# Antibody swaps against a twin-arginine translocation signal domain-containing protein

Target, a twin-arginine translocation signal domain-containing protein or one domain of it (residues unprefixed): MKRREFLKKASTVATIGGVVATAGCIGGGGGLEIQSHRASSGMFGGLEIVGTAKNTSSRTLSYAQVEAVFYDSRGTQLESGFDNINNLGAGRTWEFSIPYLGFDESRVHSYEVFAR

Starting Fv (H: heavy, L: light, each numbered sequentially): VH: DVQLQESGPSLVKPSQTLSLTCSVTGDSITSGYYSWIRKFPGNRLEYMGYVKDDGSTNYNPSLKSRISITRDTSKNQYYLDLNSVTTEDTATYYCANNKDGYWGQGTLVTVSA VL: DIVLTQSPATLSVTPGNSVSLSCRASQSVSAYLHWYQQKSHESPRLLIKAASRLQSGIPSRFSGSGSGTDFTLSINSVETEDFGMYFCQQDRLKKLTFGGGTKLEIK

Backbone model:
Amino acid sequence: MKRREFLKKASTVATIGGVVATAGCIGGGGGLEIQSHRASSGMFGGLEIVGTAKNTSSRTLSYAQVEAVFYDSRGTQLESGFDNINNLGAGRTWEFSIPYLGFDESRVHSYEVFAR
Amino acid sequence: DVQLQESGPSLVKPSQTLSLTCSVTGDSITSGYYSWIRKFPGNRLEYMGYVKDDGSTNYNPSLKSRISITRDTSKNQYYLDLNSVTTEDTATYYCANNKDGYWGQGTLVTVSA
Amino acid sequence: DIVLTQSPATLSVTPGNSVSLSCRASQSVSAYLHWYQQKSHESPRLLIKAASRLQSGIPSRFSGSGSGTDFTLSINSVETEDFGMYFCQQDRLKKLTFGGGTKLEIK
């Protein structure tokens, strides 16, 4: 229950209070566009950020990455995490999943995601 | 600590439905992900599916038309039904809670005519 | 499907020596990689979750490392109780998969 309540709170806060850079060209790396993201509870417990990113270019991206940066309620930066994929074809959408790996999960208040 | 125990028949005939119960103590089955996993002869493990806190399920696509996972939160039990079994479904069946990594003792189910 | 390839299939070791077990994923699983031990006549137990997080109650001689496609389970100074099967498992995709296992046996 505590983990689930935290994730609902983090998702709500990330949508309302956190700076979520969701513009189509966030992170600007070679045509990778983040199209959706949300906080979720991982299957083995813990906070994760799940979402979708699209290769909007006409070429295969040999490497694509989404980074999540996490913050506490005062805006202090906490641990970051990432997910990546190789050989993302032109026009293809990738479902990413980024675990929070810090031991201070209860401090997490908001997050930002970046295409790299 | 969480304890899980599988129960059900040890022998099932081909084409029948395999039905198992997992009884859970020490945690609520609504507090995370609860799974069914099977181990075939030869030590190959296969993930079958889970039920999560809100009652929604996820199934291994290779089993999708044959598997059903349900639960009774008042008994703190969850269940596996696997339809139309064949001898290839002979395995040791485990229930498990994912977050703590506790598995039941396992129950061997043999599918034989 | 994400295929997890464990190597070696069998690893013989004299107690007191250290070993490393490999798990390689056919595509990135980020840190969504977990390690289990199964001794003879016992159920599997979780050792390491999220690549490197030691599960409560597991001896500190066990450690995990890696991210993406290449993962290692290390056992520092193997004890006689450590012999058995070791499996890796990923949950990056909805279809969870296990590796084929490494048998750790006495040399």

All structures and outcomes here were predicted by computer, and none was measured.

## H:K99Q

H:K99, in CDR-H3, packed against the target's F44. The predicted verdict on swapping it for glutamine was an improvement, making this candidate the parent.

H:Q99 kept F44, reached R3 and formed a backbone-to-backbone hydrogen bond with M43. Elsewhere, L:L93 met E95, while L:K94 gained M43 and a salt bridge to E48. A neutral side chain probably suited the hydrophobic M43–F44 loop better than a charged one.

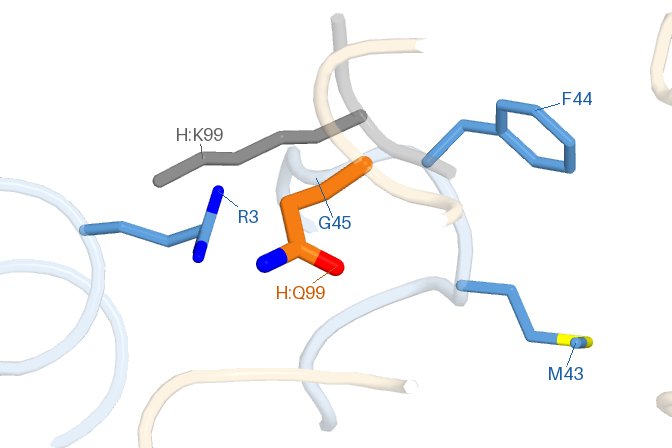
H:K99Q near R3, M43, F44 and G45, with the old side chain gray, the new one orange and target residues blue. The close-ups each come from a single predicted structure, whose polar contacts are dashed; the description keeps to bonds found in a majority of the models.

## H:Y33F

H:Y33, in CDR-H1, rested on M43. With phenylalanine there, the modelled interaction was weaker than the parent's, and the swap was set aside.

The ring still touched M43, so the contacts did not explain the cost of removing its hydroxyl.

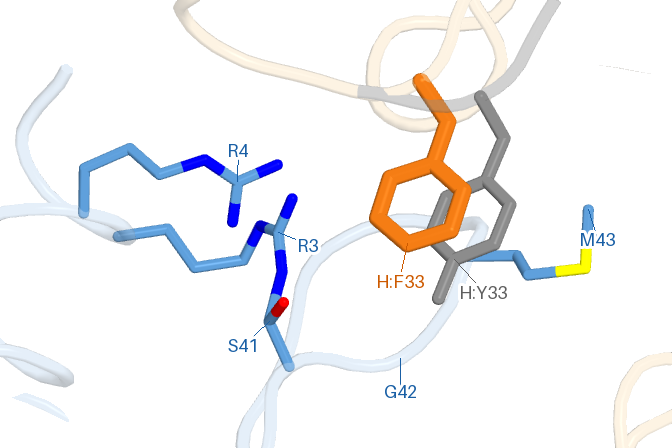
H:Y33F beside S41, G42 and M43.

## L:A31K

L:A31, in CDR-L1, lay against L101. Lysine weakened predicted binding sharply and was dropped.

The complex could no longer be modelled reliably. A positive charge may have been unwelcome beside the hydrophobic L101.

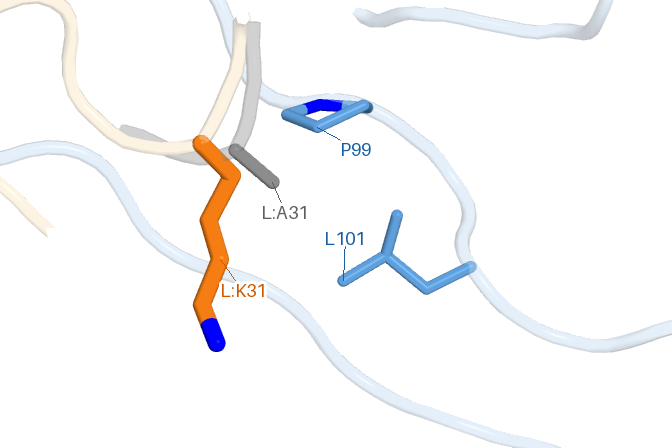
L:A31K beside P99 and L101.

## H:Y33F/L:L96A

H:Y33 and L:L96, in CDR-L3, both packed on M43. The computed result for this pair was an improvement, and it became the parent.

Both kept M43, and H:F33 added G45. Framework residue H:Y47 joined in at M43, and L:S30 hydrogen-bonded to the F82 backbone. H:N98 traded its packing on M43 for a hydrogen bond to that residue's backbone, while H:Q99 lost its own.

Since H:Y33F alone had hurt, the gain apparently needed L:L96A, by itself or in combination. The smaller alanine may have let M43 settle differently between the chains.

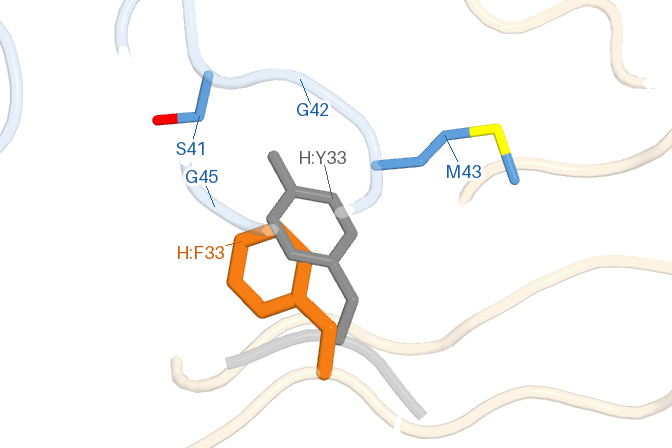
H:Y33F with S41, G42, M43 and G45, the old binder overlaid on the new pose.

## L:S30T/L:R53E

L:S30, in CDR-L1, bonded to the F82 backbone and touched D83. L:R53, in CDR-L2, hydrogen-bonded to the backbones of L101 and G102 and leaned on F103. With both swapped, the expected interaction fell far short of the parent's, so neither was kept.

No dependable pose emerged. Glutamate cannot donate hydrogen bonds to backbone carbonyls as arginine can, and threonine's extra methyl could have crowded its site. Either might have been responsible.

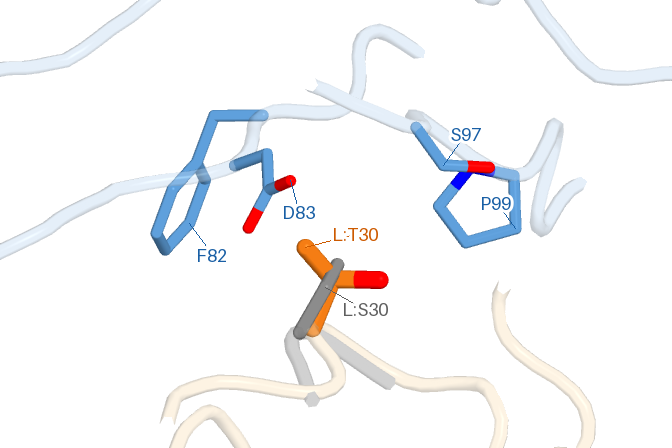
L:S30T overlaid on the parent's pose, near F82, D83, S97 and P99.

## L:S30A/L:R92I

L:S30 contacted F82 and D83, while L:R92, in CDR-L3, made a salt bridge with D83 and a hydrogen bond to the E95 backbone. These swaps greatly weakened predicted binding and were discarded.

The binder's placement became uncertain. Neither new side chain can hydrogen-bond, which plausibly left D83 without a polar partner, though the two effects could not be separated.

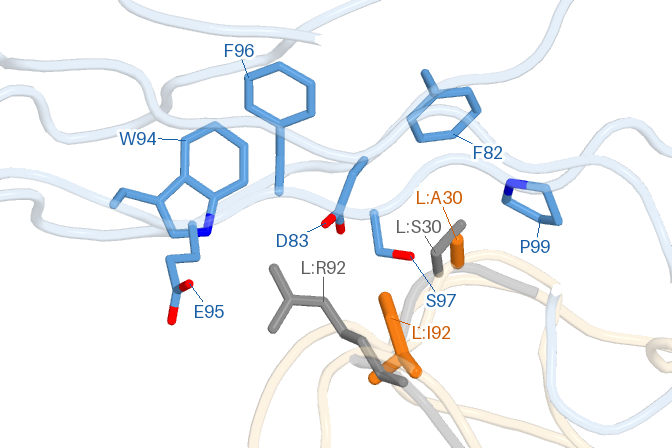
L:S30A/L:R92I overlaid on the parent's pose, near F82, D83, E95 and S97.

## H:D53N/L:Q55L/L:R92Y

H:D53 (CDR-H2) and L:Q55 (CDR-L2) had no persistent target contact, whereas L:R92 held D83 and E95. The prediction for the trio was an improvement, and all three passed into the new parent.

L:Y92 hydrogen-bonded to D83 and packed on D83 and S97, suggesting that a neutral donor with a broad ring could replace the salt bridge. H:Q99 gained a bond to the F44 backbone, while L:S30 lost its hold on F82 and D83, and L:S28 its bond to N84. H:N53 and L:L55 still made no lasting contact, but indirect effects were possible, so the tyrosine could not take sole credit.

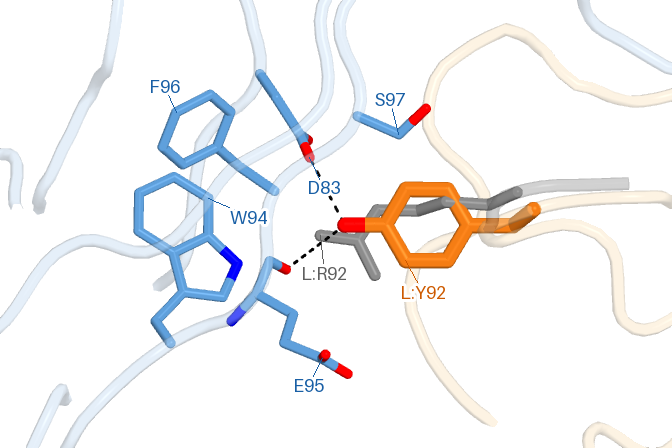
L:R92Y beside D83, E95, F96 and S97.

## L:L93V

L:L93, in CDR-L3, packed on E95. Carrying valine, the binder had a weaker computed interaction than the parent, so leucine stayed.

L:V93 lost E95, and neighboring L:K94 lost its hydrogen bonds to S40 and S41 and its salt bridge to E48. The shorter, beta-branched side chain probably failed to reach the strand and shifted the loop.

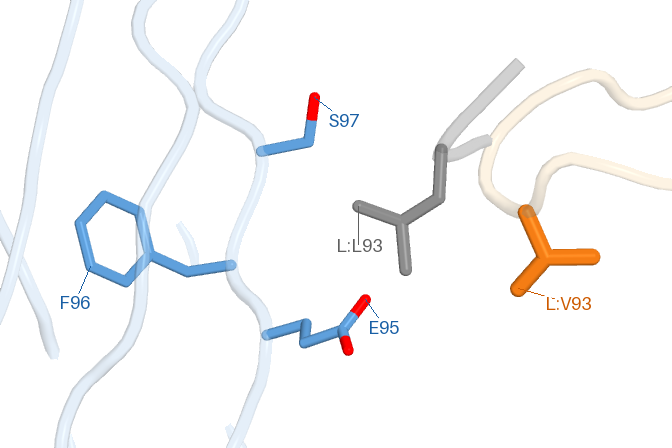
L:L93V beside E95, F96 and S97.

## H:N53Q

H:N53 had no regular partner on the target. Lengthening it to glutamine left predicted binding about the same, and the parent stood.

H:Q53 found no partner either, consistent with a position outside the interface.

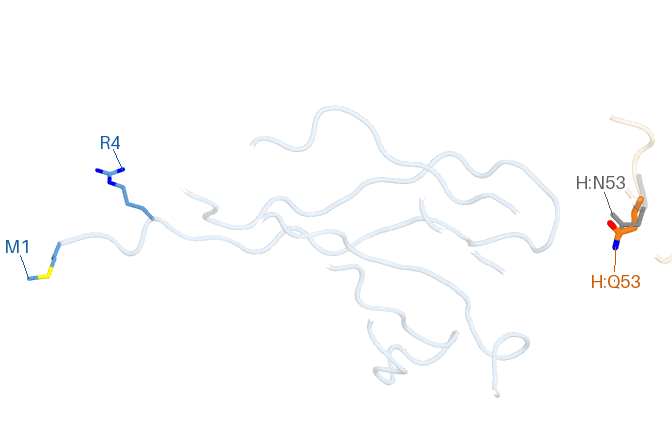
H:N53Q with the target's M1 and R4.

## H:F33D/H:N98Y/L:H34G

H:F33 covered S41, M43 and G45. H:N98 (CDR-H3) bonded to the M43 backbone and, like L:H34 (CDR-L1), packed on F44. The modelled outcome was a major setback, and all three swaps were rejected.

There was no trustworthy pose. Adding a charge, enlarging a hydrogen-bonding residue and deleting a side chain could each have spoiled the pocket around M43 and F44.

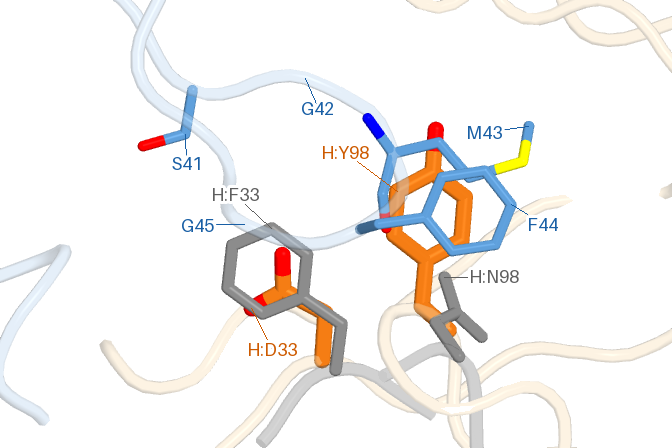
H:F33D and H:N98Y overlaid on the parent's pose, around S41, M43, F44 and G45.

## H:Y50H/H:Q99F/L:D91T

H:Y50 (CDR-H2) packed on M43. H:Q99 and L:D91 (CDR-L3) touched F44 and M43 respectively, each also bonding to its partner's backbone. This candidate's predicted interaction was much weaker than the parent's, and it went no further.

Its binding mode was unresolved. The swaps may have disturbed both the aromatic cover on M43 and the loop's hydrogen bonds, with no single culprit identifiable.

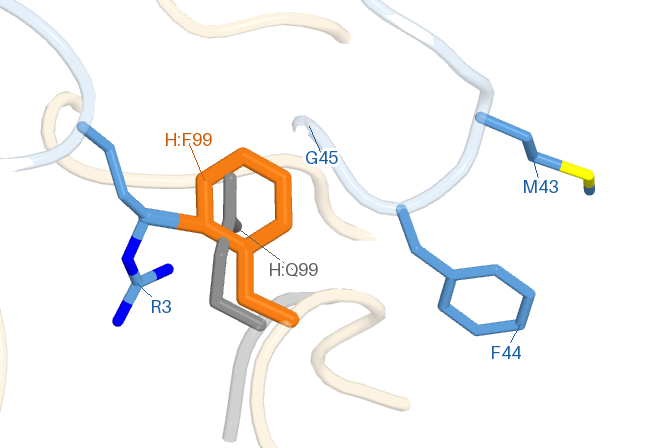
H:Q99F near R3, M43, F44 and G45.

## H:Y50L

H:Y50 formed one wall around M43. Leucine weakened computed binding, so tyrosine was retained.

H:L50 still touched M43, as L:K94 now did, and L:Q89 and L:D91 picked up F44. Those extra contacts did not compensate, perhaps because methionine packs especially well against an aromatic face.

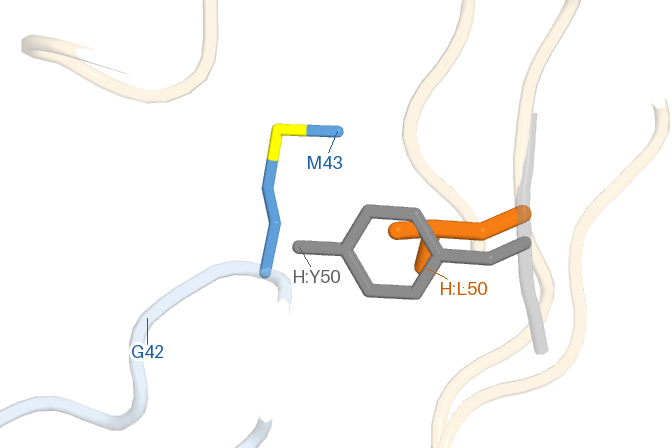
H:Y50L beside G42 and M43.

## L:D91W

L:D91 sat against M43 and hydrogen-bonded to its backbone. Tryptophan was predicted to be a large setback and was not adopted.

No convincing complex formed in the model. The bulky indole probably could neither fit beside M43 nor reproduce that bond.

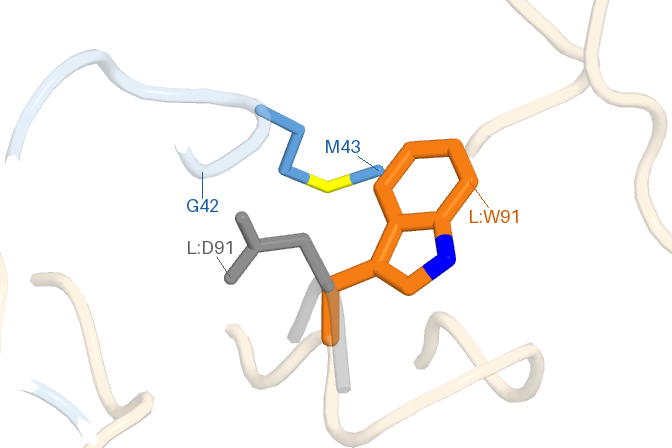
L:D91W beside G42 and M43.

## L:A31F

L:A31 touched only L101. With phenylalanine, the expected interaction roughly matched the parent's, and alanine stayed.

L:F31 kept L101 and added F82 without a clear benefit. Room for this ring suggested that lysine's earlier trouble came from charge rather than size.

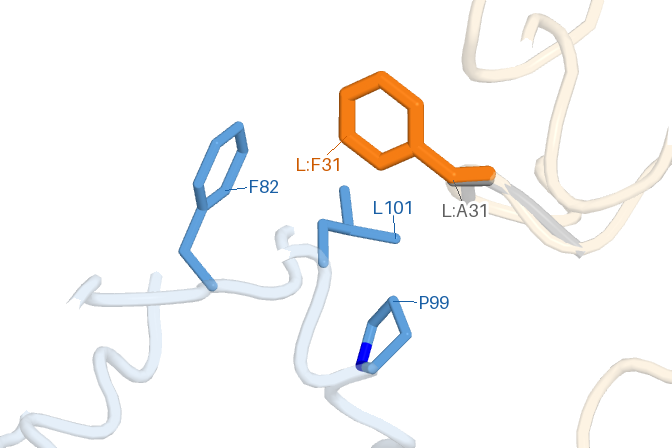
L:A31F with F82, P99 and L101.

## L:S30M/L:Q89S

L:S30 now only grazed F82, D83, S97 and P99, and L:Q89, in CDR-L3, brushed M43 and F44. The pair weakened predicted binding severely and was left out.

L:M30 packed on D83, and L:S89 only skimmed F44. L:Y36 and L:D91 gained F44, H:F33 traded G45 for G42, and H:Q99 lost its bond to the F44 backbone. Shrinking L:Q89 may have reshaped the pocket, or methionine may have suited the acidic D83 poorly. Neither swap was tested alone.

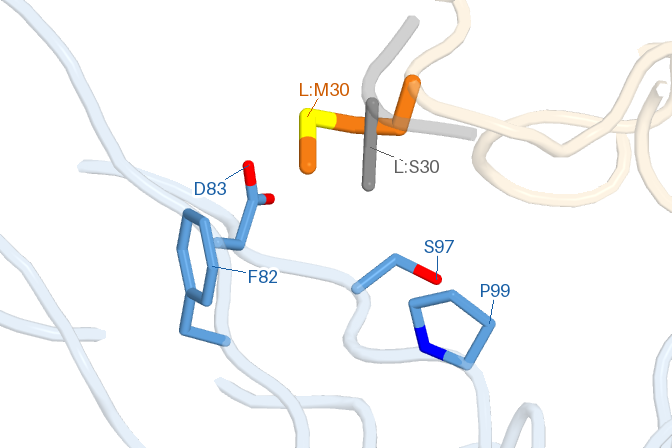
L:S30M near F82, D83, S97 and P99.

## The resulting design and what the target wants

The best design came from the H:D53N/L:Q55L/L:R92Y candidate and also carried H:K99Q and H:Y33F/L:L96A. It had a confidently modelled interface and far better predicted binding than the start.

Final sequence: VH: DVQLQESGPSLVKPSQTLSLTCSVTGDSITSGFYSWIRKFPGNRLEYMGYVKNDGSTNYNPSLKSRISITRDTSKNQYYLDLNSVTTEDTATYYCANNQDGYWGQGTLVTVSA VL: DIVLTQSPATLSVTPGNSVSLSCRASQSVSAYLHWYQQKSHESPRLLIKAASRLLSGIPSRFSGSGSGTDFTLSINSVETEDFGMYFCQQDYLKKATFGGGTKLEIK

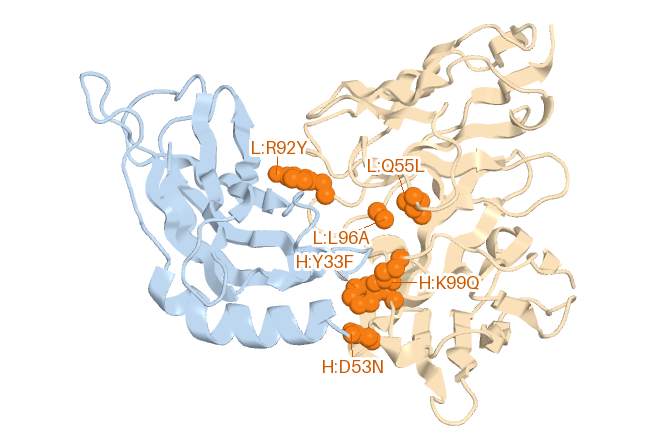
The final complex, with the target pale blue, the binder pale orange and side chains that differ from the start as orange spheres.

The predictions favored a pocket built around the target's M43–F44 loop. M43 sat among the aromatic H:F33, H:Y47 and H:Y50, with phenylalanine at H:33 helpful only in the candidate that also had a small alanine at L:96. F44 was enclosed by H:N98, H:Q99, L:H34, L:L46 and L:K49. Polar residues at H:N98, H:Q99 and L:D91 hydrogen-bonded to the loop's backbone.

Along the strands, the models favored tyrosines that both packed and hydrogen-bonded: L:Y32 at E48 and S97, and L:Y92 at D83. Leucine at L:93 reached E95, positively charged L:K94 paired with E48, and L:R53 held G102 and F103.

The predictions argued against lysine at L:31, tryptophan at L:91, valine at L:93 and leucine at H:50. Every candidate that changed L:S30 also did badly, though always with a second swap. Glutamine at H:53 and phenylalanine at L:31 were tolerated but brought no predicted gain.